Variants of a minibinder against a Nudix hydrolase domain-containing protein

The starting design is a 90-residue minibinder that lays the edge of its β-sheet along a strand of the target, a Nudix hydrolase domain-containing protein. All structures and binding effects described here are computed, not measured.

Target sequence: MAIALSCGLVLLNEDAEILLAHATETRHWDIPKGAPEPGESDREAALRETREETGLVLAPHTLIELGRFALRRGKDVHLFATRLRRADISLNALICTSMFASYHSGRLIPEMDAYRWASADDVPHYASQSLARLFAVALPLAEIHARLLAAGR

Starting binder sequence: MAVKSADVIFNGKSFTVRMWTDDDGDLFVAVFDNETSQGESRRMDTAQEIEDFLDRYGIDALKAFDALKLTIEEVNRALSGEPSERFPLA

A model of the two together, with the target as the first chain:
Amino acid sequence: MAIALSCGLVLLNEDAEILLAHATETRHWDIPKGAPEPGESDREAALRETREETGLVLAPHTLIELGRFALRRGKDVHLFATRLRRADISLNALICTSMFASYHSGRLIPEMDAYRWASADDVPHYASQSLARLFAVALPLAEIHARLLAAGR
Amino acid sequence: MAVKSADVIFNGKSFTVRMWTDDDGDLFVAVFDNETSQGESRRMDTAQEIEDFLDRYGIDALKAFDALKLTIEEVNRALSGEPSERFPLA
Repeated sequence: MAIALSCGLVLLNEDAEILLAHATETRHWDIPKGAPEPGESDREAALRETREETGLVLAPHTLIELGRFALRRGKDVHLFATRLRRADISLNALICTSMFASYHSGRLIPEMDAYRWASADDVPHYASQSLARLFAVALPLAEIHARLLAAGR
Repeated sequence: MAVKSADVIFNGKSFTVRMWTDDDGDLFVAVFDNETSQGESRRMDTAQEIEDFLDRYGIDALKAFDALKLTIEEVNRALSGEPSERFPLA
């Protein structure tokens, strides 16, 4: 069975909270992520998905590479991380330009419709079980934050 | 299985190795290179897969299990209870 890959961004603030986006018409919140396109590096995919799903345009060299992790059976994520102050991001100004057909109406609506900062304790209440376990066990948010600080971010 | 974590040194390089099972009973192993801060994790079906994964980093699997305070029997049980066929006996 082929393993599906998504490339995503872990964006932390100064309190090691992670930026999550609400997937429209679901109960789950997610990091910006998606499959790479032909000819695209995994870093480029993470940046493009972040722009499409949040409107944030980040310079490629500000990201550190965290690595590739198994999210669940059949699904891997290749993760990159950066750090911005909470004051540098207005959550109500973030916008998703990636559209999908609504499950209820069939009309095109944004794939993401809300944004939040989530602490490590909050993540299990918002994210999928797979994503919550990733950040609780394999890659704790506090450790990512420490790595960003050590890299001068 | 609850998360097991240990720092190990192989060939002068420092790694953190982690091993756990999820709610579905799948076993995961992670390796982090402590100098680059890059890591990798994989789902494992067999003890051979664990050995092959760790070998890519130069990490000896039996010594990693010792550092994690895991016996071979415990690892085989975490691989869904097939004790001797998945991992060579020491």

In the binder's fourth strand, G39 and S41 form backbone hydrogen bonds with target L66, R68 and A70. Binder F28 rests against target A70, F32 against F69, L139 and R147, and W20 against the helical residues V137 and A138. Salt bridges join binder R18 to target E143 and binder D23 to target R133. Each variant is compared with its parent, the best design up to that point.

Modeling suggests that, upon S37G, the binder gains affinity for the target. This fourth-strand position keeps its backbone hydrogen bond to target R147, and neighboring binder T36 adds another, while position 37 and binder F32 stop packing against that arginine. Glycine's flexibility may let the backbone settle more favorably around R147. The change is carried forward.

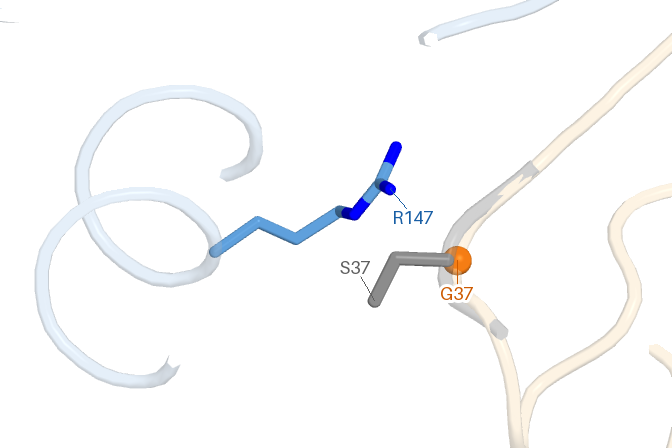
S37G beside target R147, with the old side chain in gray, the new one in orange and target residues in blue. Here and below, any dashes link polar atoms that lie close in one sampled model; a bond that most other predictions lack is treated as absent in the text.

The E40I variant's predicted grip on the target is looser than the parent's. In the fourth strand, glutamate and isoleucine alike only graze target R68 and F69, so the contacts do not explain the loss. The parent keeps E40.

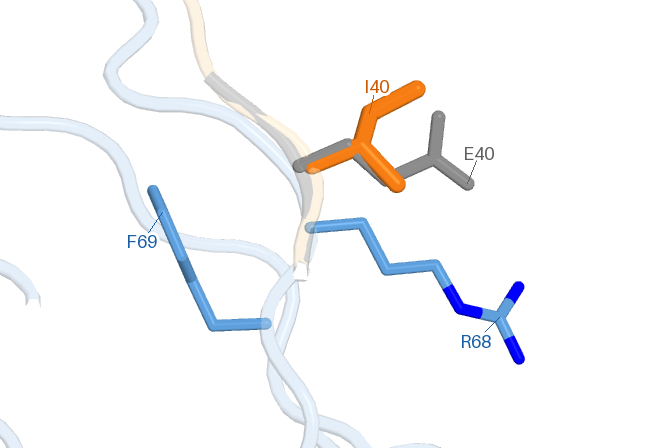
E40I near target R68 and F69.

Assuming the binder acquires D23Q and G37E, the complex is expected to be much less stable. The variant cannot be placed reliably on the target. In the parent, loop residue D23 hydrogen-bonds to target Q129 and pairs with R133, while the G37 backbone engages target R147. Losing the salt bridge or crowding R147 could each be responsible, and neither change is kept.

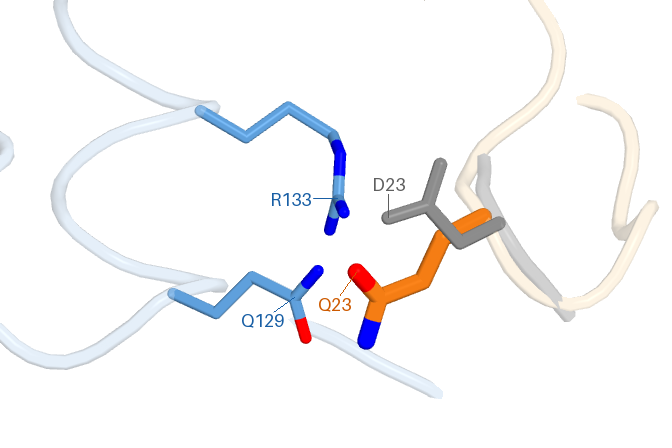
D23Q with target Q129 and R133, the variant laid onto the parent's pose.

Within the binder, R18G and E40L together sharply decrease predicted affinity. No dependable binding arrangement emerges. Glycine removes the second-strand side chain that reaches target E143 and the A138 backbone, and may also weaken the sheet, while leucine removes a charge near target R68. Their effects cannot be separated, and both are dropped.

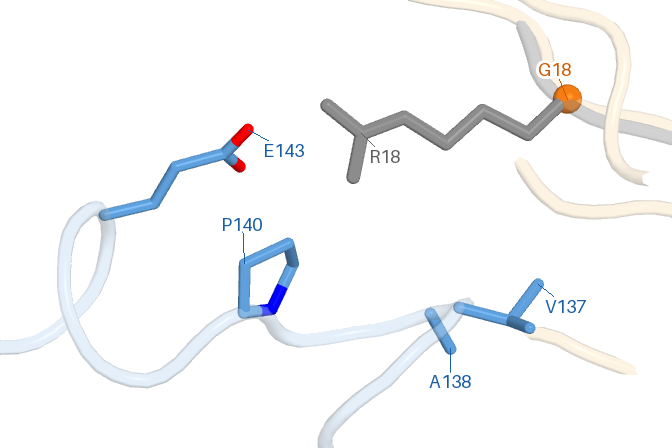
R18G with target V137, A138, P140 and E143, the variant laid onto the parent's pose.

The computed binding outcome for Q38I, relative to the parent, is a large gain. Both side chains lie against target E65, so no new partner accounts for it. Isoleucine is β-branched and favors extended backbones, and it may steady the fourth strand next to where it pairs with the target. This variant becomes the parent.

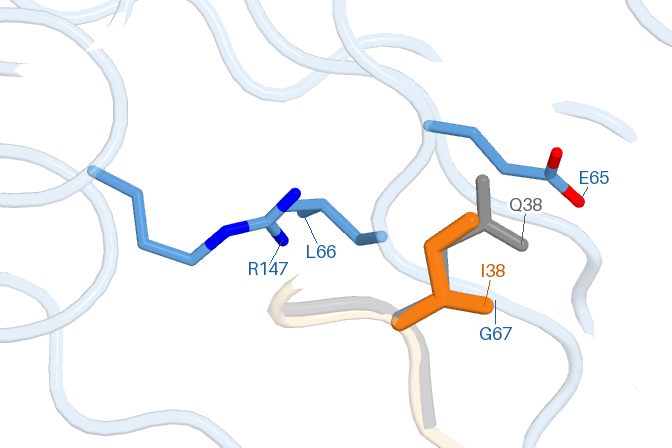
Q38I with target E65, L66, G67 and R147.

Modeling suggests that I38R costs the binder affinity. Arginine stays against target E65 and adds a salt bridge to it. An exposed charge pair may be worth less here than the rigidity of isoleucine, which is retained.

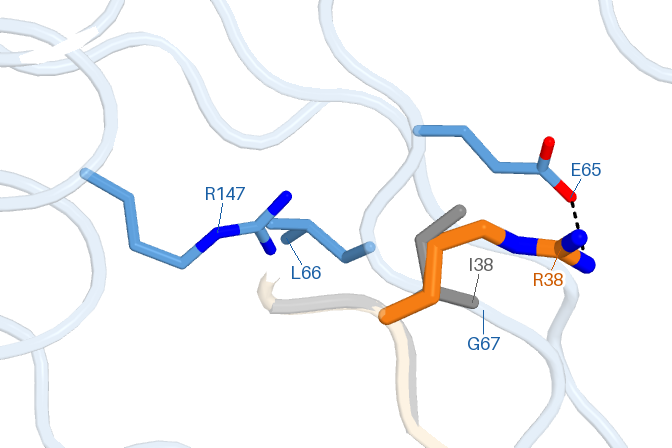
I38R with target E65, L66, G67 and R147.

With S41Y and R42V, the binder's predicted grip is far looser. Its position on the target becomes uncertain. In the parent, S41 pairs with the backbone of target R68 and A70, lies against F69 and makes a further hydrogen bond to the A70 backbone, whereas binder R42 only brushes A70. Tyrosine may be too bulky for this seam, although its effect is not isolated. Neither change is kept.

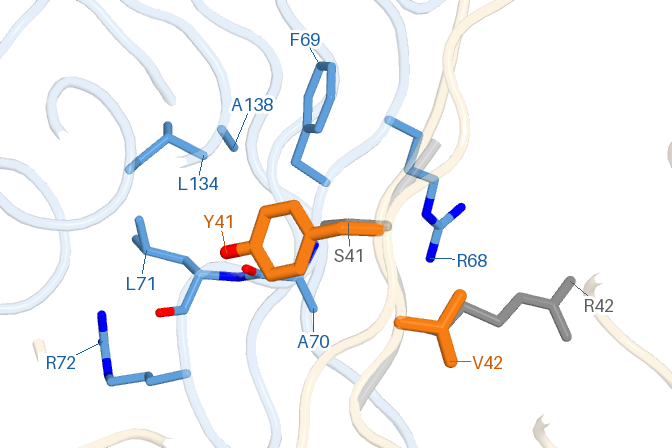
S41Y and R42V with target R68 to R72, L134 and A138, the variant laid onto the parent's pose.

Assuming the binder acquires T36Q, the complex is expected to be less stable. This loop position loses its backbone hydrogen bond to target R147 and finds no lasting replacement, and binder I38 comes away from target E65. Threonine may help shape the turn into the fourth strand, and it stays.

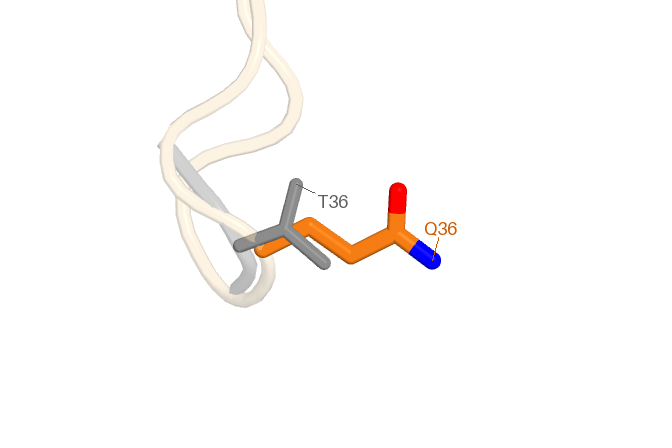
T36Q, with no target residue close enough to be drawn.

Within the binder, the R18K change increases predicted affinity. Lysine gives up the salt bridge to target E143 but hydrogen-bonds to the backbone of V137 as well as A138, and binder W20 gains contact with target R133. The shorter side chain may better suit the carbonyl groups at the end of this target helix. K18 joins G37 and I38 in the parent.

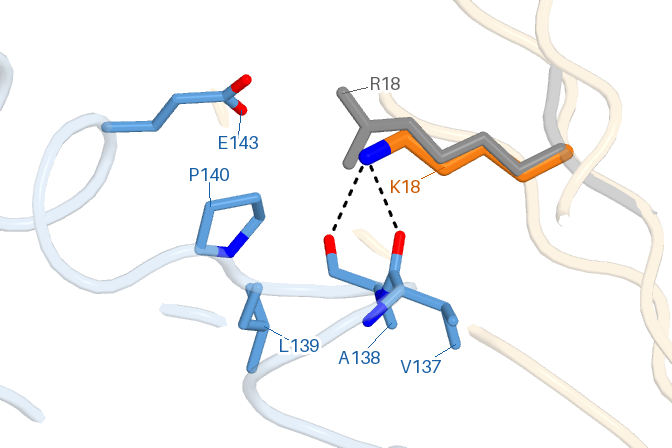
R18K with target V137 to P140 and E143.

The computed binding outcome for E40Y is a large loss against the parent. Tyrosine leans on target R68, which glutamate only skims, yet the added contact does not compensate. Since isoleucine also fares worse here, a negative charge near R68 may be useful even without a salt bridge. E40 again stays.

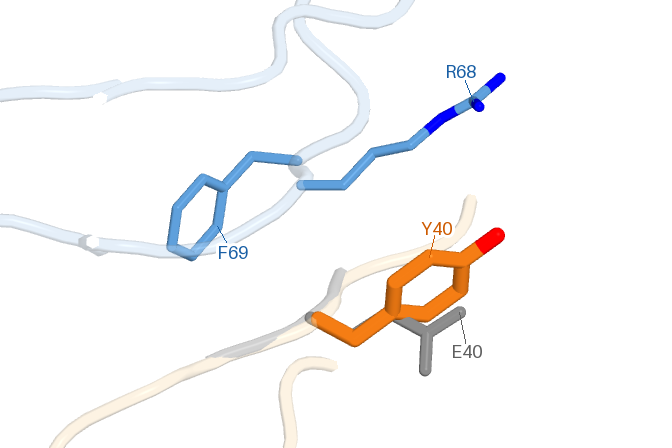
E40Y near target R68 and F69.

Modeling suggests that, upon A90N, the binder retains about the same affinity. Neither residue makes lasting contact with the target from this C-terminal position, which fits the neutral result. The parent is unchanged.

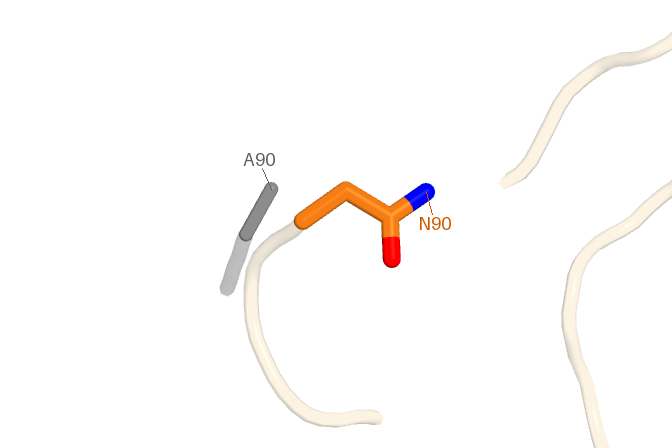
A90N, with no target residue close enough to be drawn.

The variant carrying D22E and T36K has a looser predicted grip than the parent. In the second strand, E22 keeps aspartate's contact with target R133 and adds a salt bridge, but binder W20 loses touch with that arginine. K36 lacks the backbone hydrogen bond to target R147 and brings a like charge near it. The result resembles T36Q, though either change could contribute, and both are dropped.

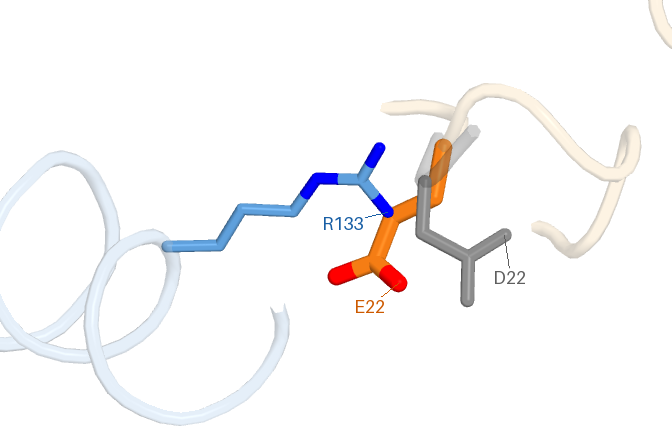
D22E beside target R133.

Assuming the binder acquires G39Q, the complex is expected to be far less stable. No reliable bound structure is obtained. G39 pairs with the backbone of target L66 and R68, and a side chain here probably has too little room, forcing the strands apart. Glycine is retained.

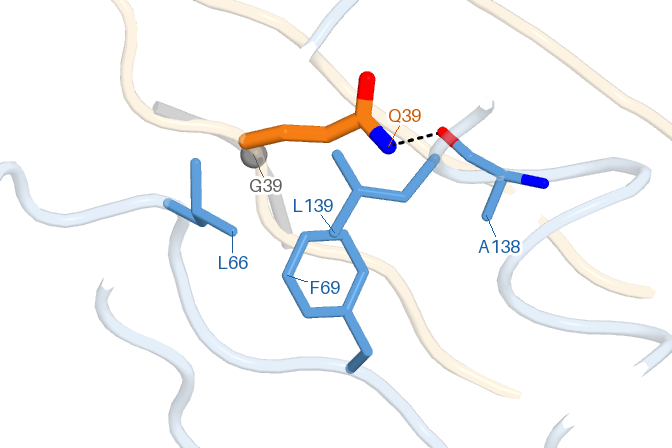
G39Q with target L66, F69, A138 and L139.

Within the binder, V3P and R43I together increase predicted affinity. Proline, in the N-terminal loop, touches target V137 as valine does, although binder M1 loses contact with target R133. In the fourth strand, R43 sits close to the like-charged target R73, whereas I43 nestles against A70, R72 and R73. Relief of repulsion and broader packing offer a plausible explanation, but neither change is tested alone. Both are carried forward.

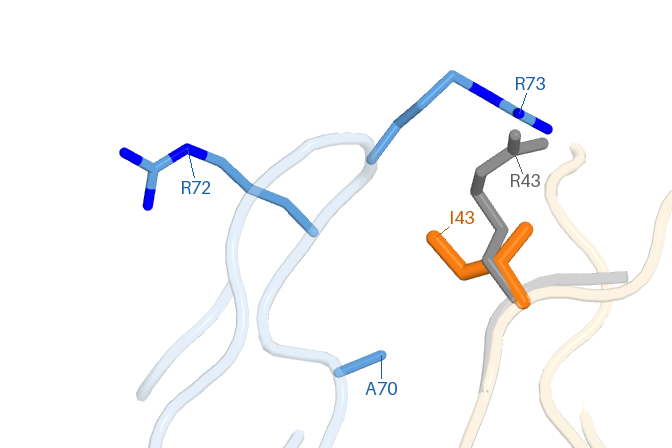
R43I with target A70, R72 and R73.

The computed binding outcome for F28Y with G37K is a large loss. The variant has no well-defined place on the target. In the parent, third-strand F28 covers target A70 and L71, a nonpolar patch where a hydroxyl could be costly to bury. Lysine at position 37 would reduce backbone freedom and put a positive charge beside target R147. Either could explain the loss, and neither is kept.

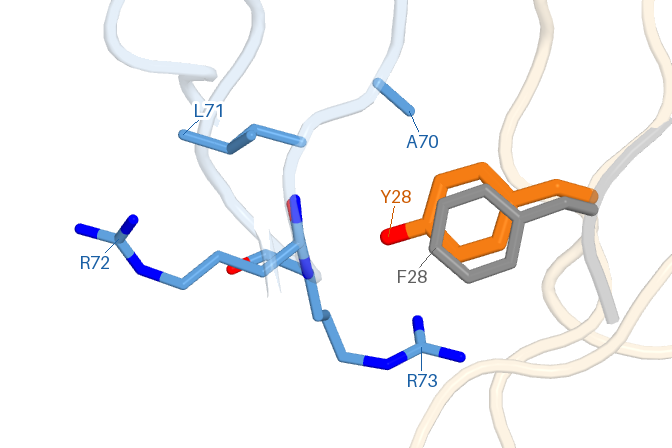
F28Y with target A70 to R73, the variant laid onto the parent's pose.

The P3F variant's predicted grip is about as tight as the parent's. Phenylalanine meets target V137 just as proline does, suggesting that this loop position accepts nonpolar side chains of different sizes. The parent keeps P3.

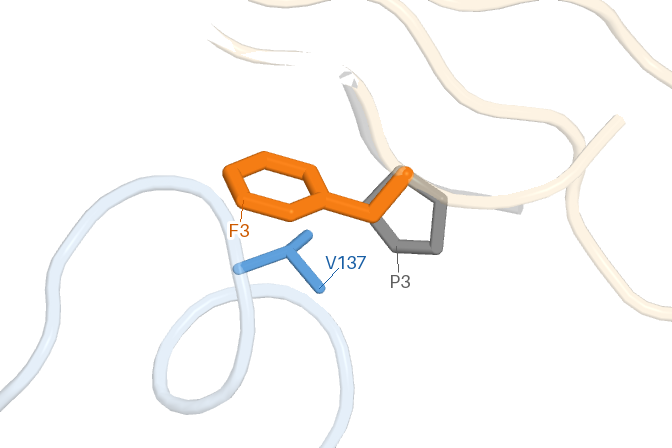
P3F beside target V137.

The best design overall carries V3P, R18K, S37G, Q38I and R43I. It is predicted to bind far better than the starting design, and its interface is modeled with confidence.

Final binder sequence: MAPKSADVIFNGKSFTVKMWTDDDGDLFVAVFDNETGIGESRIMDTAQEIEDFLDRYGIDALKAFDALKLTIEEVNRALSGEPSERFPLA

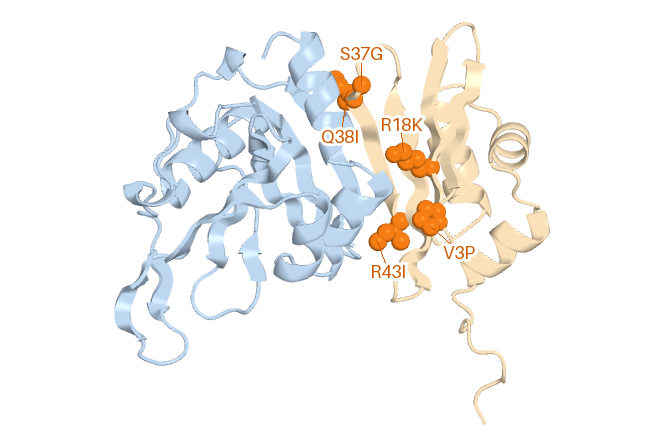
The final complex, with the target in pale blue, the binder in pale orange and side chains that differ from the start as orange spheres.

For this target, the predictions favor a binder strand that pairs with target L66 to A70, with small residues at binder positions 39 and 41 and isoleucine flanking them at 38 and 43. Leading into that strand, T36 and G37 offer their backbone to target R147. Aromatic side chains at binder positions 20, 28 and 32 cover the nonpolar surfaces of target F69 to L71 and V137 to L139, while position 3 tolerates several nonpolar residues. Among polar residues, the favored design has lysine at 18 for the target backbone at V137 and A138, glutamate at 40 near target R68, and aspartates that pair with target R133 (binder D23) and R73 (binder D26 and D45).

The predictions disfavor a long side chain at binder position 39, a hydrophobic or aromatic replacement at 40, and changes at 36 that lose the hydrogen bond to target R147. Bulk at 37 or 41, tyrosine at 28, loss of charge at 18 or 23, and a positive charge facing target R73 also look unfavorable, though that evidence comes only from paired changes. An extra salt bridge is no assurance of better predicted binding, and here it appears to matter less than preserving the backbone hydrogen bonds between binder and target.